A binder for this site had to cover two kinds of surface at once: helices bearing a mixture of nonpolar and polar side chains, and strands offering both side chains to pack against and backbone groups to hydrogen-bond with. The chemical problem was to bury the oily parts without leaving polar groups deprived of both water and a partner. The target was a phage tail assembly protein from Chloroflexota, or possibly one domain of it.

Target sequence: MQTEFEFILPRGFVDEVGVVQQRGRMRLATALDEITAVNHPTVQTNPAYLPILLLSRVITQLGTISPLLPRHLENLFAADMSYLQDLYLRLNSGDAIHMQTICPHCTHQFILQVAPLGN

The starting design was a 78-residue minibinder: SNEHRSTLEFELDGVKIKVELVLTALEGGMARAKIKVTATRPDGVRRVKEVEVEVPHHPQPLVVTFRIRKAVAELLAQ

Predicted starting complex, target first:
């Protein structure tokens, strides 16, 4: 079973030596990844920080950055952050219960994982 | 309109769950997500959680997804 996936950022970023970086890798999330990110004190006071913490746990490579820290994700273009969140949901949405919705600004369709599959 | 409504109903562990989501476009590239989750147990006991967050209009589906999942989990634990 494949548990880690390559990606290419739509925009990318310029690294410390002036090179544009677009490539990375993301692994499948575990229950621990999600529990740890959701319960983080910063997320409890600022829910918008959840994608930063969660993605920083599951992105195993982002260009040449080592080690990857949350601040590196803070600096990504908004389009790249939207891409990474969509990728996360596509990779981790297996047998979960989903709802589909539409961005009210741009009409982009996206899915939301609302519960694990159950009875 | 500047608003999109989505509703989903499902059953989990014998509890009937209804999720209502309203996404509203705001100025400055922001959106408001209004989330209402209703849980109805087999004995008829009904619990509701309502959550509202503002997010950038570049989709923050992780924020919205996890707030919905948190509300569902909290209602199931009651």
């Amino acid at each position: 079973m494949q548990t880690e996936f390559e990606f290419i950022l739509p925009r990318g970023f310029v690294d410390e030596v002036g090179v544009v970086q677009q490539r990375g890798r993301m692994r499948l999330a575990t229950a621990l990844d999600e529990i740890t990110a959701v319960n983080h004190p910063t997320v409890q006071t600022n829910p918008a920080y959840l994608p930063i913490l969660l993605l920083s746990r599951v992105i195993t490579q982002l260009g040449t950055i080592s080690p990857l820290l949350p601040r590196h994700l803070e600096n990504l273009f908004a389009a790249d952050m939207s891409y990474l969140q969509d990728l996360y949901l596509r990779l981790n949405s297996g047998d979960a219960i989903h709802m589909q919705t539409i961005c009210p600004h741009c009409t982009h369709q996206f899915i939301l994982q609302v519960a694990p599959l159950g009875n | 309109s500047n608003e999109h409504r989505s509703t989903l109903e499902f059953e989990l562990d014998g509890v009937k769950i209804k999720v209502e989501l309203v996404l509203t476009a705001l100025e400055g590239g922001m959106a408001r997500a209004k989330i209402k989750v209703t849980a109805t147990r087999p004995d008829g006991v009904r619990r509701v959680k309502e959550v509202e967050v503002e997010v950038p209009h570049h989709p923050q589906p992780l924020v919205v997804t996890f707030r919905i999942r948190k509300a569902v989990a909290e209602l199931l634990a009651q």

All structures were predicted, and every change in binding was computed from them rather than measured. Each mutant was made from the running best, at first the starting design, and compared with it. Replacements were always in the binder, and the contact partners named for them belong to the target.

## Mutant 1: H4E and Q60L

With H4E and Q60L, predicted binding was essentially unchanged, and the pair was not kept. On the binder's first strand, H4 had rested against target T101 and I102, whereas E4 lay against I102 and P104. In the binder's helix, L60 gave up the glutamine's hydrogen bond to target Q85 and only grazed P104 and F110. Gains elsewhere, including binder V53 and V55 meeting target P47 and A48, may have offset the losses.

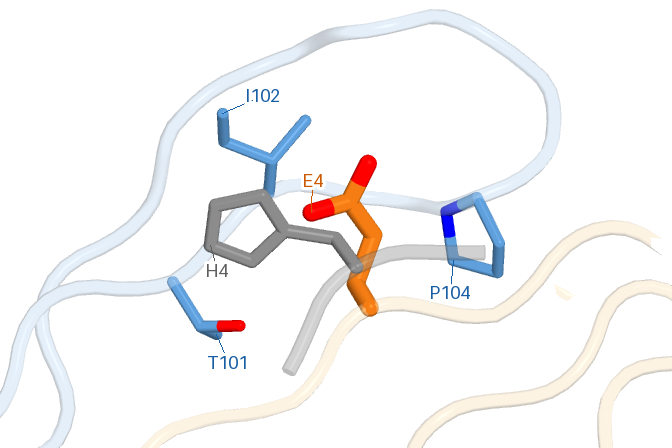
H4E beside target T101, I102 and P104, with the old side chain in gray, the new one in orange and the target's residues in blue. Each close-up shows one of several predicted models, with close polar atoms joined by dashes; the text follows the consensus of the predictions, so the two can differ.

## Mutant 2: F10W and I68Y

The mutant carrying F10W and I68Y ranked lower. Binder F10, on the first strand, had packed against target I97, V114 and A115, and I68, in the helix, also touched V114. Two larger side chains may have crowded this shared patch, but the mutant could not be placed reliably enough to tell.

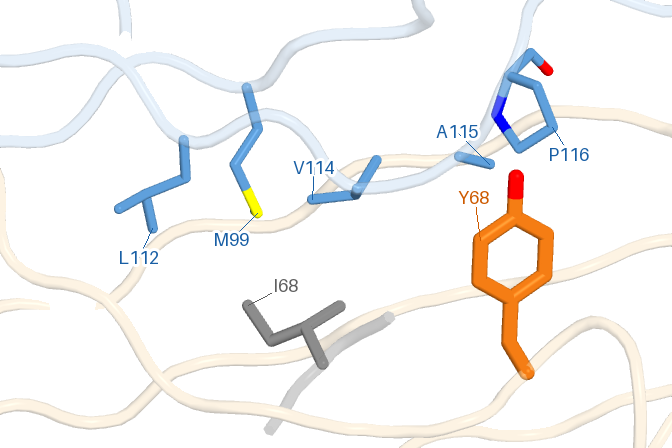
I68Y overlaid on the earlier design's pose, near target M99, L112, V114, A115 and P116.

## Mutant 3: L21R and L62R

Together, L21R and L62R were predicted to impair binding. Binder L21, on the second strand, had touched target T101, while L62, in the helix, sat among P51, L54, L55, Q85, Y88 and L89. The new arrangement was uncertain. Burying a charge in that largely nonpolar pocket would probably be costly, though either arginine could have contributed.

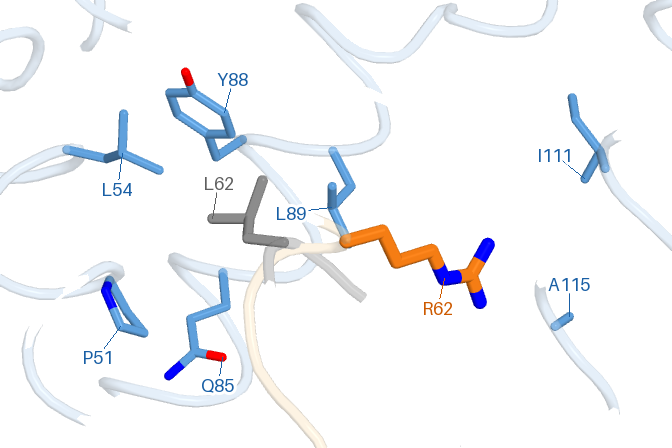
L62R with target residues including P51, L54, Q85, Y88 and L89.

## Mutant 4: L62R and F66M

Pairing L62R with F66M was expected to reduce affinity. One helical turn from L62, the ring of binder F66 had lain against target E34, V38, L50 and L54. No dependable structure emerged, so the charge at 62 and the exchange of a flat ring for a flexible chain at 66 both remained plausible causes.

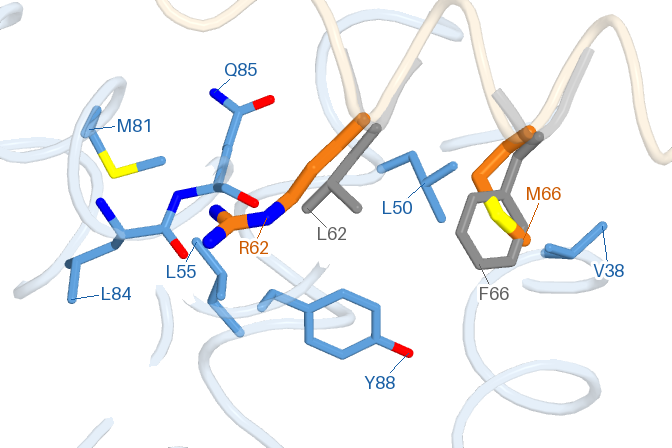
L62R and F66M overlaid on the earlier design's pose, near target V38, L50, L55, Q85 and Y88.

## Mutant 5: H4N and L12M

H4N with L12M ranked about level with the running best, which stayed in place. Binder N4 kept contact with target I102 and hydrogen-bonded to its backbone. Further along that strand, M12 packed against target L117, where leucine had only brushed A115, P116 and G118. A new hydrogen bond often just replaces one to water, which may be why this one brought no evident gain.

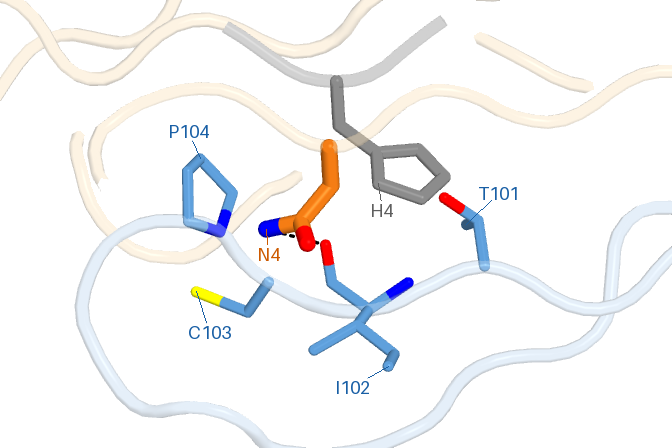
H4N beside target T101, I102, C103 and P104.

## Mutant 6: H4S and R69Y

After the replacements H4S and R69Y, predicted binding was reduced. R69, in the binder's helix, had formed a salt bridge with target E34 and lain along Q113 and V114. The mutant's contacts were unresolved, but tyrosine cannot supply that positive charge. Since position 4 had already accepted other residues, R69Y was the likelier cause.

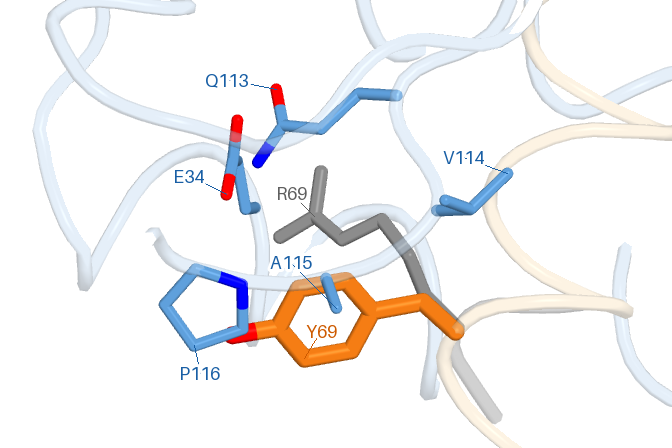
R69Y with target E34, Q113, V114, A115 and P116.

## Mutant 7: H4E and T65S

H4E combined with T65S was predicted to improve binding, and both were carried forward in the new running best. Binder E4 again lay against target I102 and P104. In the helix, S65 retained the threonine's contacts with target L89 and Q113, including the hydrogen bond to the Q113 backbone, but no longer touched L112.

H4E had been part of a neutral pair in mutant 1, which pointed toward T65S without isolating it. Removing a methyl group might have eased the fit, but the contacts did not explain the gain.

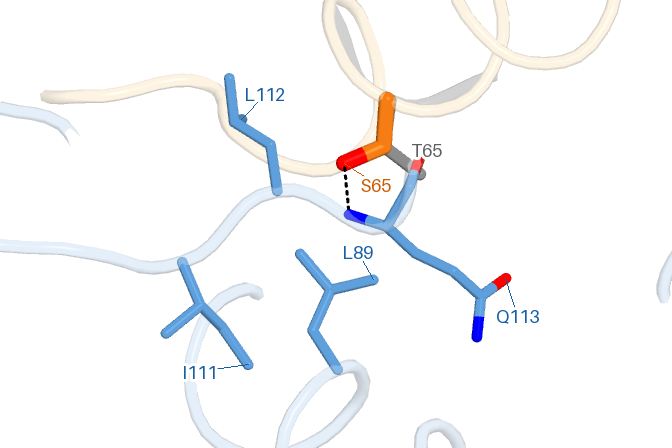
T65S among target L89, I111, L112 and Q113.

## Mutant 8: R47D and Q60L

R47D and Q60L left predicted binding about where it was, and the mutant was set aside. Position 47, on the binder's fourth strand, had no lasting contact with either charge. L60 again lacked the hydrogen bond to target Q85. As in mutant 1, binder V53 and V55 reached target P47 and A48, while here binder H58 lost target A79 and binder P59 lost S82 and C103, suggesting a roughly even trade.

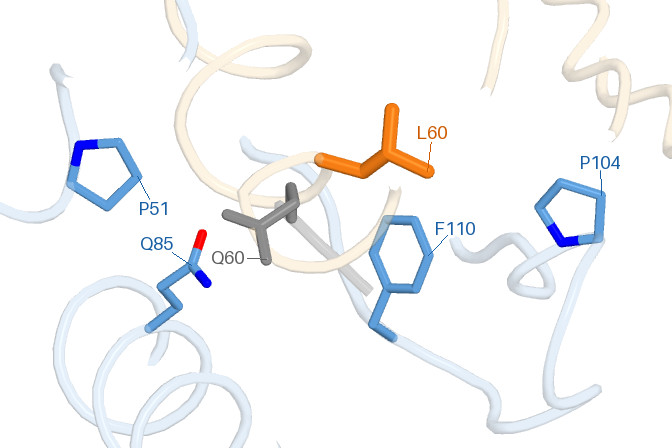
Q60L near target P51, Q85, P104 and F110.

## Mutant 9: F10N and L62A

The F10N and L62A mutant ranked far lower. Its position on the target was uncertain, but both replacements removed nonpolar bulk. Asparagine was probably a poor substitute for a ring against target I97 and V114, and alanine too short to fill the pocket lined by L54, L55 and Y88. Their shares of the loss could not be separated.

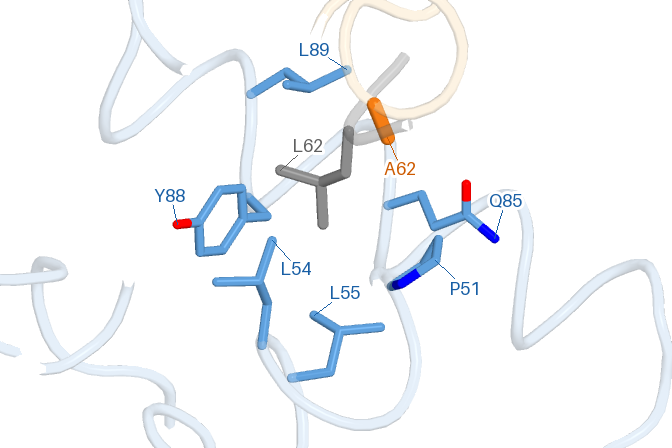
L62A among target P51, L54, L55, Q85, Y88 and L89.

## Mutant 10: F10W and F66L

F10W together with F66L was expected to reduce affinity. Binder W10 kept the phenylalanine's partners, target I97, V114 and A115, whereas L66 held only L50 and lost E34, V38 and L54. The backbone hydrogen bond from binder P59 to target S82 also disappeared. Thinner packing at 66 was the more visible explanation, although keeping the same neighbours did not prove tryptophan harmless.

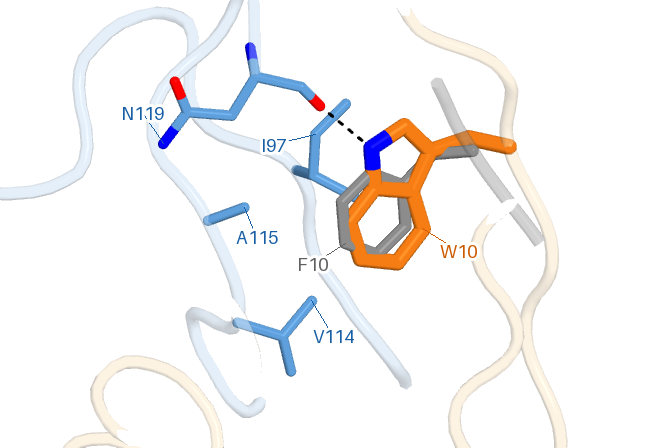
F10W beside target I97, V114, A115 and N119.

## Mutant 11: E4R and L8S

For E4R plus L8S, predicted binding barely moved, and neither was adopted. Binder R4 touched target I102 and P104 just as glutamate had, suggesting that charge mattered little there. On the same strand, S8 still reached target M99 despite being smaller and more polar than leucine, and binder S6 gained a hydrogen bond to the backbone of target Q100.

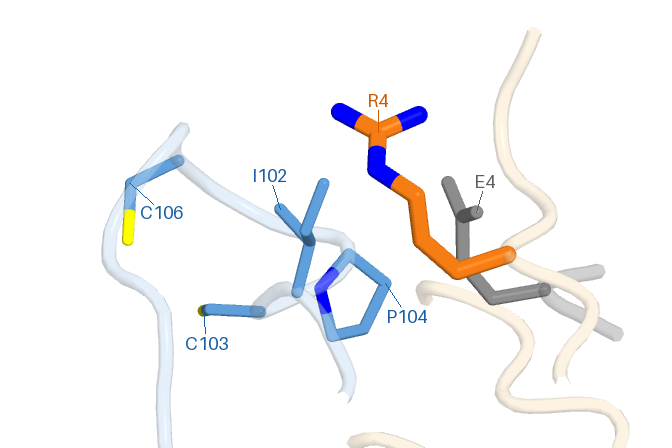
E4R near target I102, C103, P104 and C106.

## Mutant 12: H58W and L62Q

H58W and L62Q were predicted to impair binding severely. Binder H58, near the start of the helix, had rested on target A78 and A79, where tryptophan may have been too bulky. Glutamine at 62 offered a polar amide to the pocket that leucine had filled. Without a trustworthy model of the complex, both explanations were tentative.

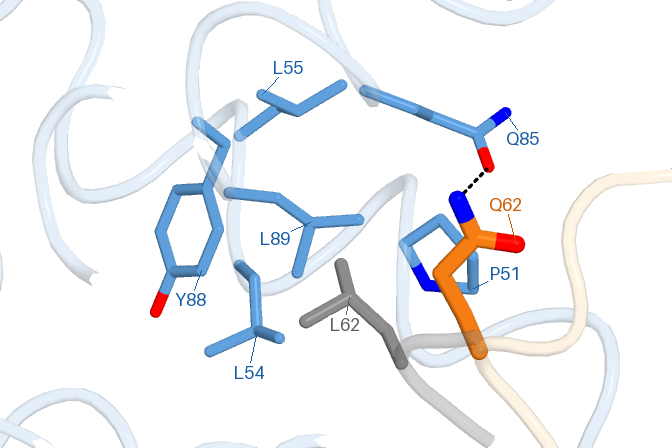
L62Q with target P51, L54, L55, Q85, Y88 and L89.

## Mutant 13: E4N and P61L

With E4N and P61L, the design ranked lower. Binder N4 bonded to the target I102 backbone, as in the neutral mutant 5. In the helix, P61 had packed against target Q85, L89 and F110; L61 touched D86, L89, F110 and L112 and made a backbone hydrogen bond to Q85. However, binder H58 lost target A79, and binder P59 lost S82 and C103. Proline restricts the backbone, so it may have held the start of the helix in a useful shape.

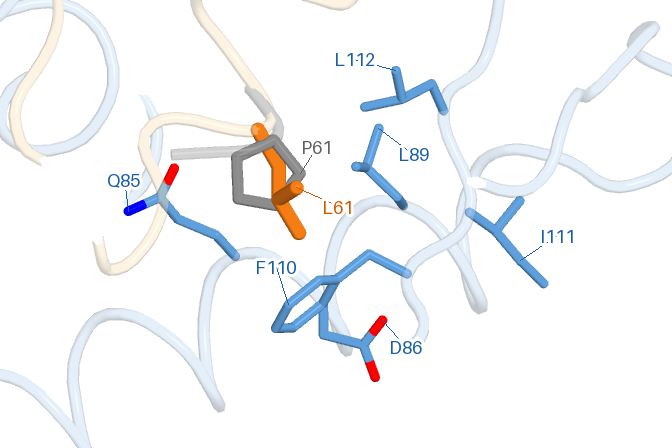
P61L among target Q85, D86, L89, F110 and L112.

## Mutant 14: E4R and H57N

E4R with H57N was expected to leave affinity much the same, so the running best stood. Binder R4 still met target I102 and P104, and N57, at the start of the helix, touched target H105 as histidine had. Neither contact seemed to depend on the original side chain.

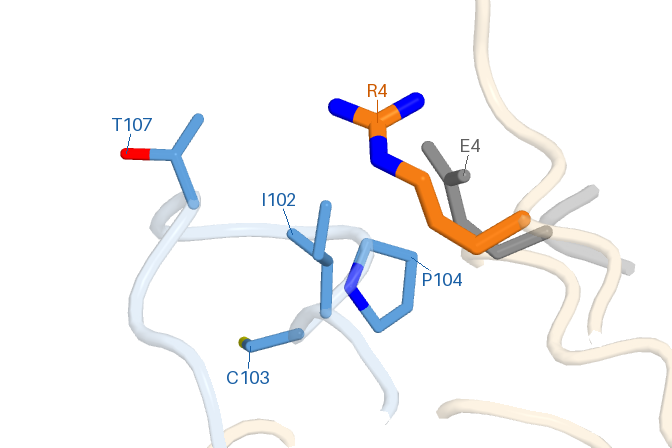
E4R beside target I102, C103, P104 and T107.

## Mutant 15: F66L and V72I

When F66L was paired with V72I, predicted binding was sharply reduced. Binder V72, further along the helix, had only skimmed target V114, and the new contacts could not be assigned. Leucine at 66 may again have failed to span target E34, V38, L50 and L54. The drop exceeded that of mutant 10, hinting that isoleucine added a cost of its own.

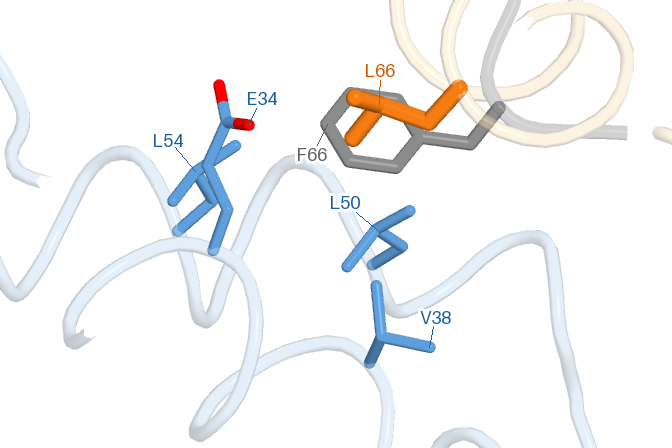
F66L with target E34, V38, L50 and L54.

## Mutant 16: E4M and P61W

The pair E4M and P61W was predicted to impair binding. Binder M4 kept target I102 and P104. W61 packed against target F110 and made a backbone hydrogen bond to Q85, but lost L89. Binder H58 and P59 shed the same contacts as in mutant 13, strengthening the inference that proline at 61 helped position its neighbours.

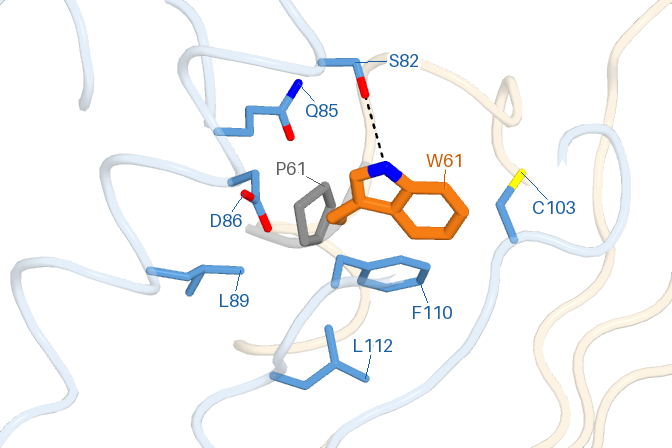
P61W near target S82, Q85, D86, L89, F110 and L112.

## Mutant 17: V64A and R69Y

V64A combined with R69Y ranked far lower. In the running best's helix, V64 touched target L112, and R69 both paired with E34 and hydrogen-bonded to Q113. The mutant gave no reliable binding geometry. Loss of the salt bridge was a plausible cause shared with mutant 6, perhaps compounded by weaker packing from alanine.

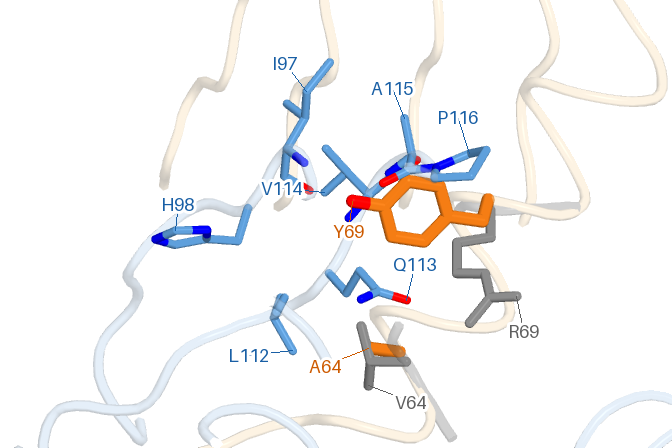
V64A and R69Y overlaid on the earlier design's pose, near target I97, L112, Q113 and V114.

## Mutant 18: L26Y and V72E

L26Y and V72E were expected to reduce affinity greatly. Binder L26, on the second strand, had made only glancing contact with target H105, as had V72 with V114. These contacts did not explain so large a loss, and the mutant's placement was unclear. One possibility was that valine at 72 supported the binder's own fold, which would also fit mutant 15.

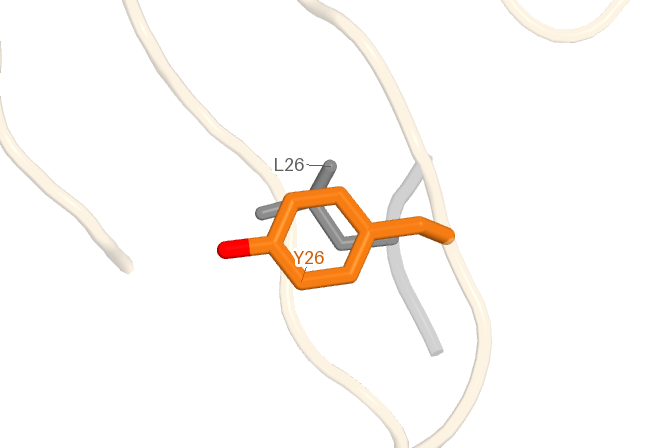
L26Y overlaid on the earlier design's pose, with no target residue close enough to be drawn.

## Mutant 19: P59H and Q60L

P59H with Q60L was predicted to improve binding greatly, and both were kept. Binder P59 had touched target C103 and F110 and made a backbone hydrogen bond to S82. H59 instead settled against P51, I52 and M81 on the target's helices and hydrogen-bonded to the backbone of A48, a setting suited to a flat ring with polar nitrogens. L60 gave up the bond to target Q85 and packed against F110.

Binder V53 and V55 reached target P47 and A48, as in both earlier Q60L mutants, and the backbone of binder L26 bonded to target H105. Those earlier mutants had been neutral, so histidine probably made the difference, but it was never tested alone. The two may have cooperated, with leucine covering F110 as position 59 left it.

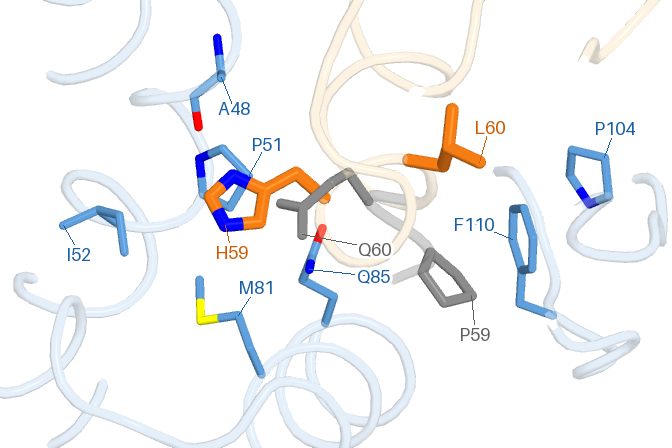
P59H and Q60L, with the earlier binder overlaid on the mutant's pose, among target A48, P51, I52, M81, Q85 and F110.

## The best design and what the target favored

Mutant 19 was the overall best. It carried H4E, P59H, Q60L and T65S, ranked far higher than the starting design, and had a confidently predicted interface.

Final sequence: SNEERSTLEFELDGVKIKVELVLTALEGGMARAKIKVTATRPDGVRRVKEVEVEVPHHHLPLVVSFRIRKAVAELLAQ

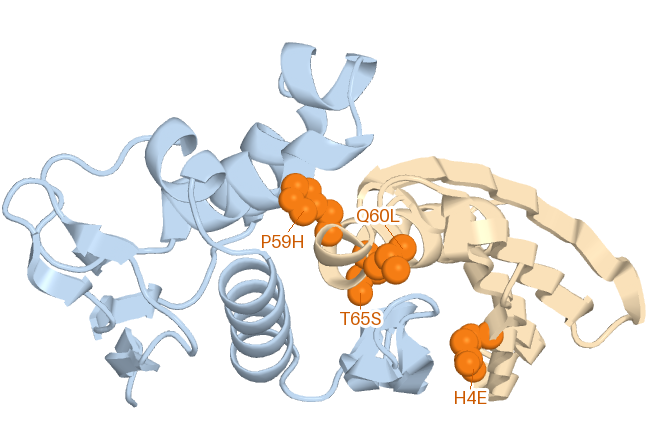
The whole final complex, with the target in pale blue, the binder in pale orange and the side chains that differ from the start as orange spheres.

The predictions favored a binder helix with leucine at 62 in the pocket around target L54, L55 and Y88, phenylalanine at 66 across V38, L50 and L54, and arginine at 69 opposite E34. Near the start of that helix, they favored histidine at 59 against the target's helices together with leucine at 60 on F110, followed by proline at 61. At 65, a small hydroxyl-bearing side chain sufficed to bond to the target's Q113 backbone. Along the binder's strands, phenylalanine at 10 covered target I97, V114 and A115. Binder position 4 appeared to accept either charge, and positions 8, 12, 47 and 57 each tolerated the one alternative tried.

The predictions argued against charged, polar or very small residues at binder position 62, removing the ring at 66 or the charge at 69, and bulky replacements for proline at 61. Every mutant altered at 10 or 72 also ranked lower, so even a residue with as little target contact as binder V72 deserved caution. Because all replacements came in pairs, these preferences were inferences, best supported where the same outcome recurred with different partners.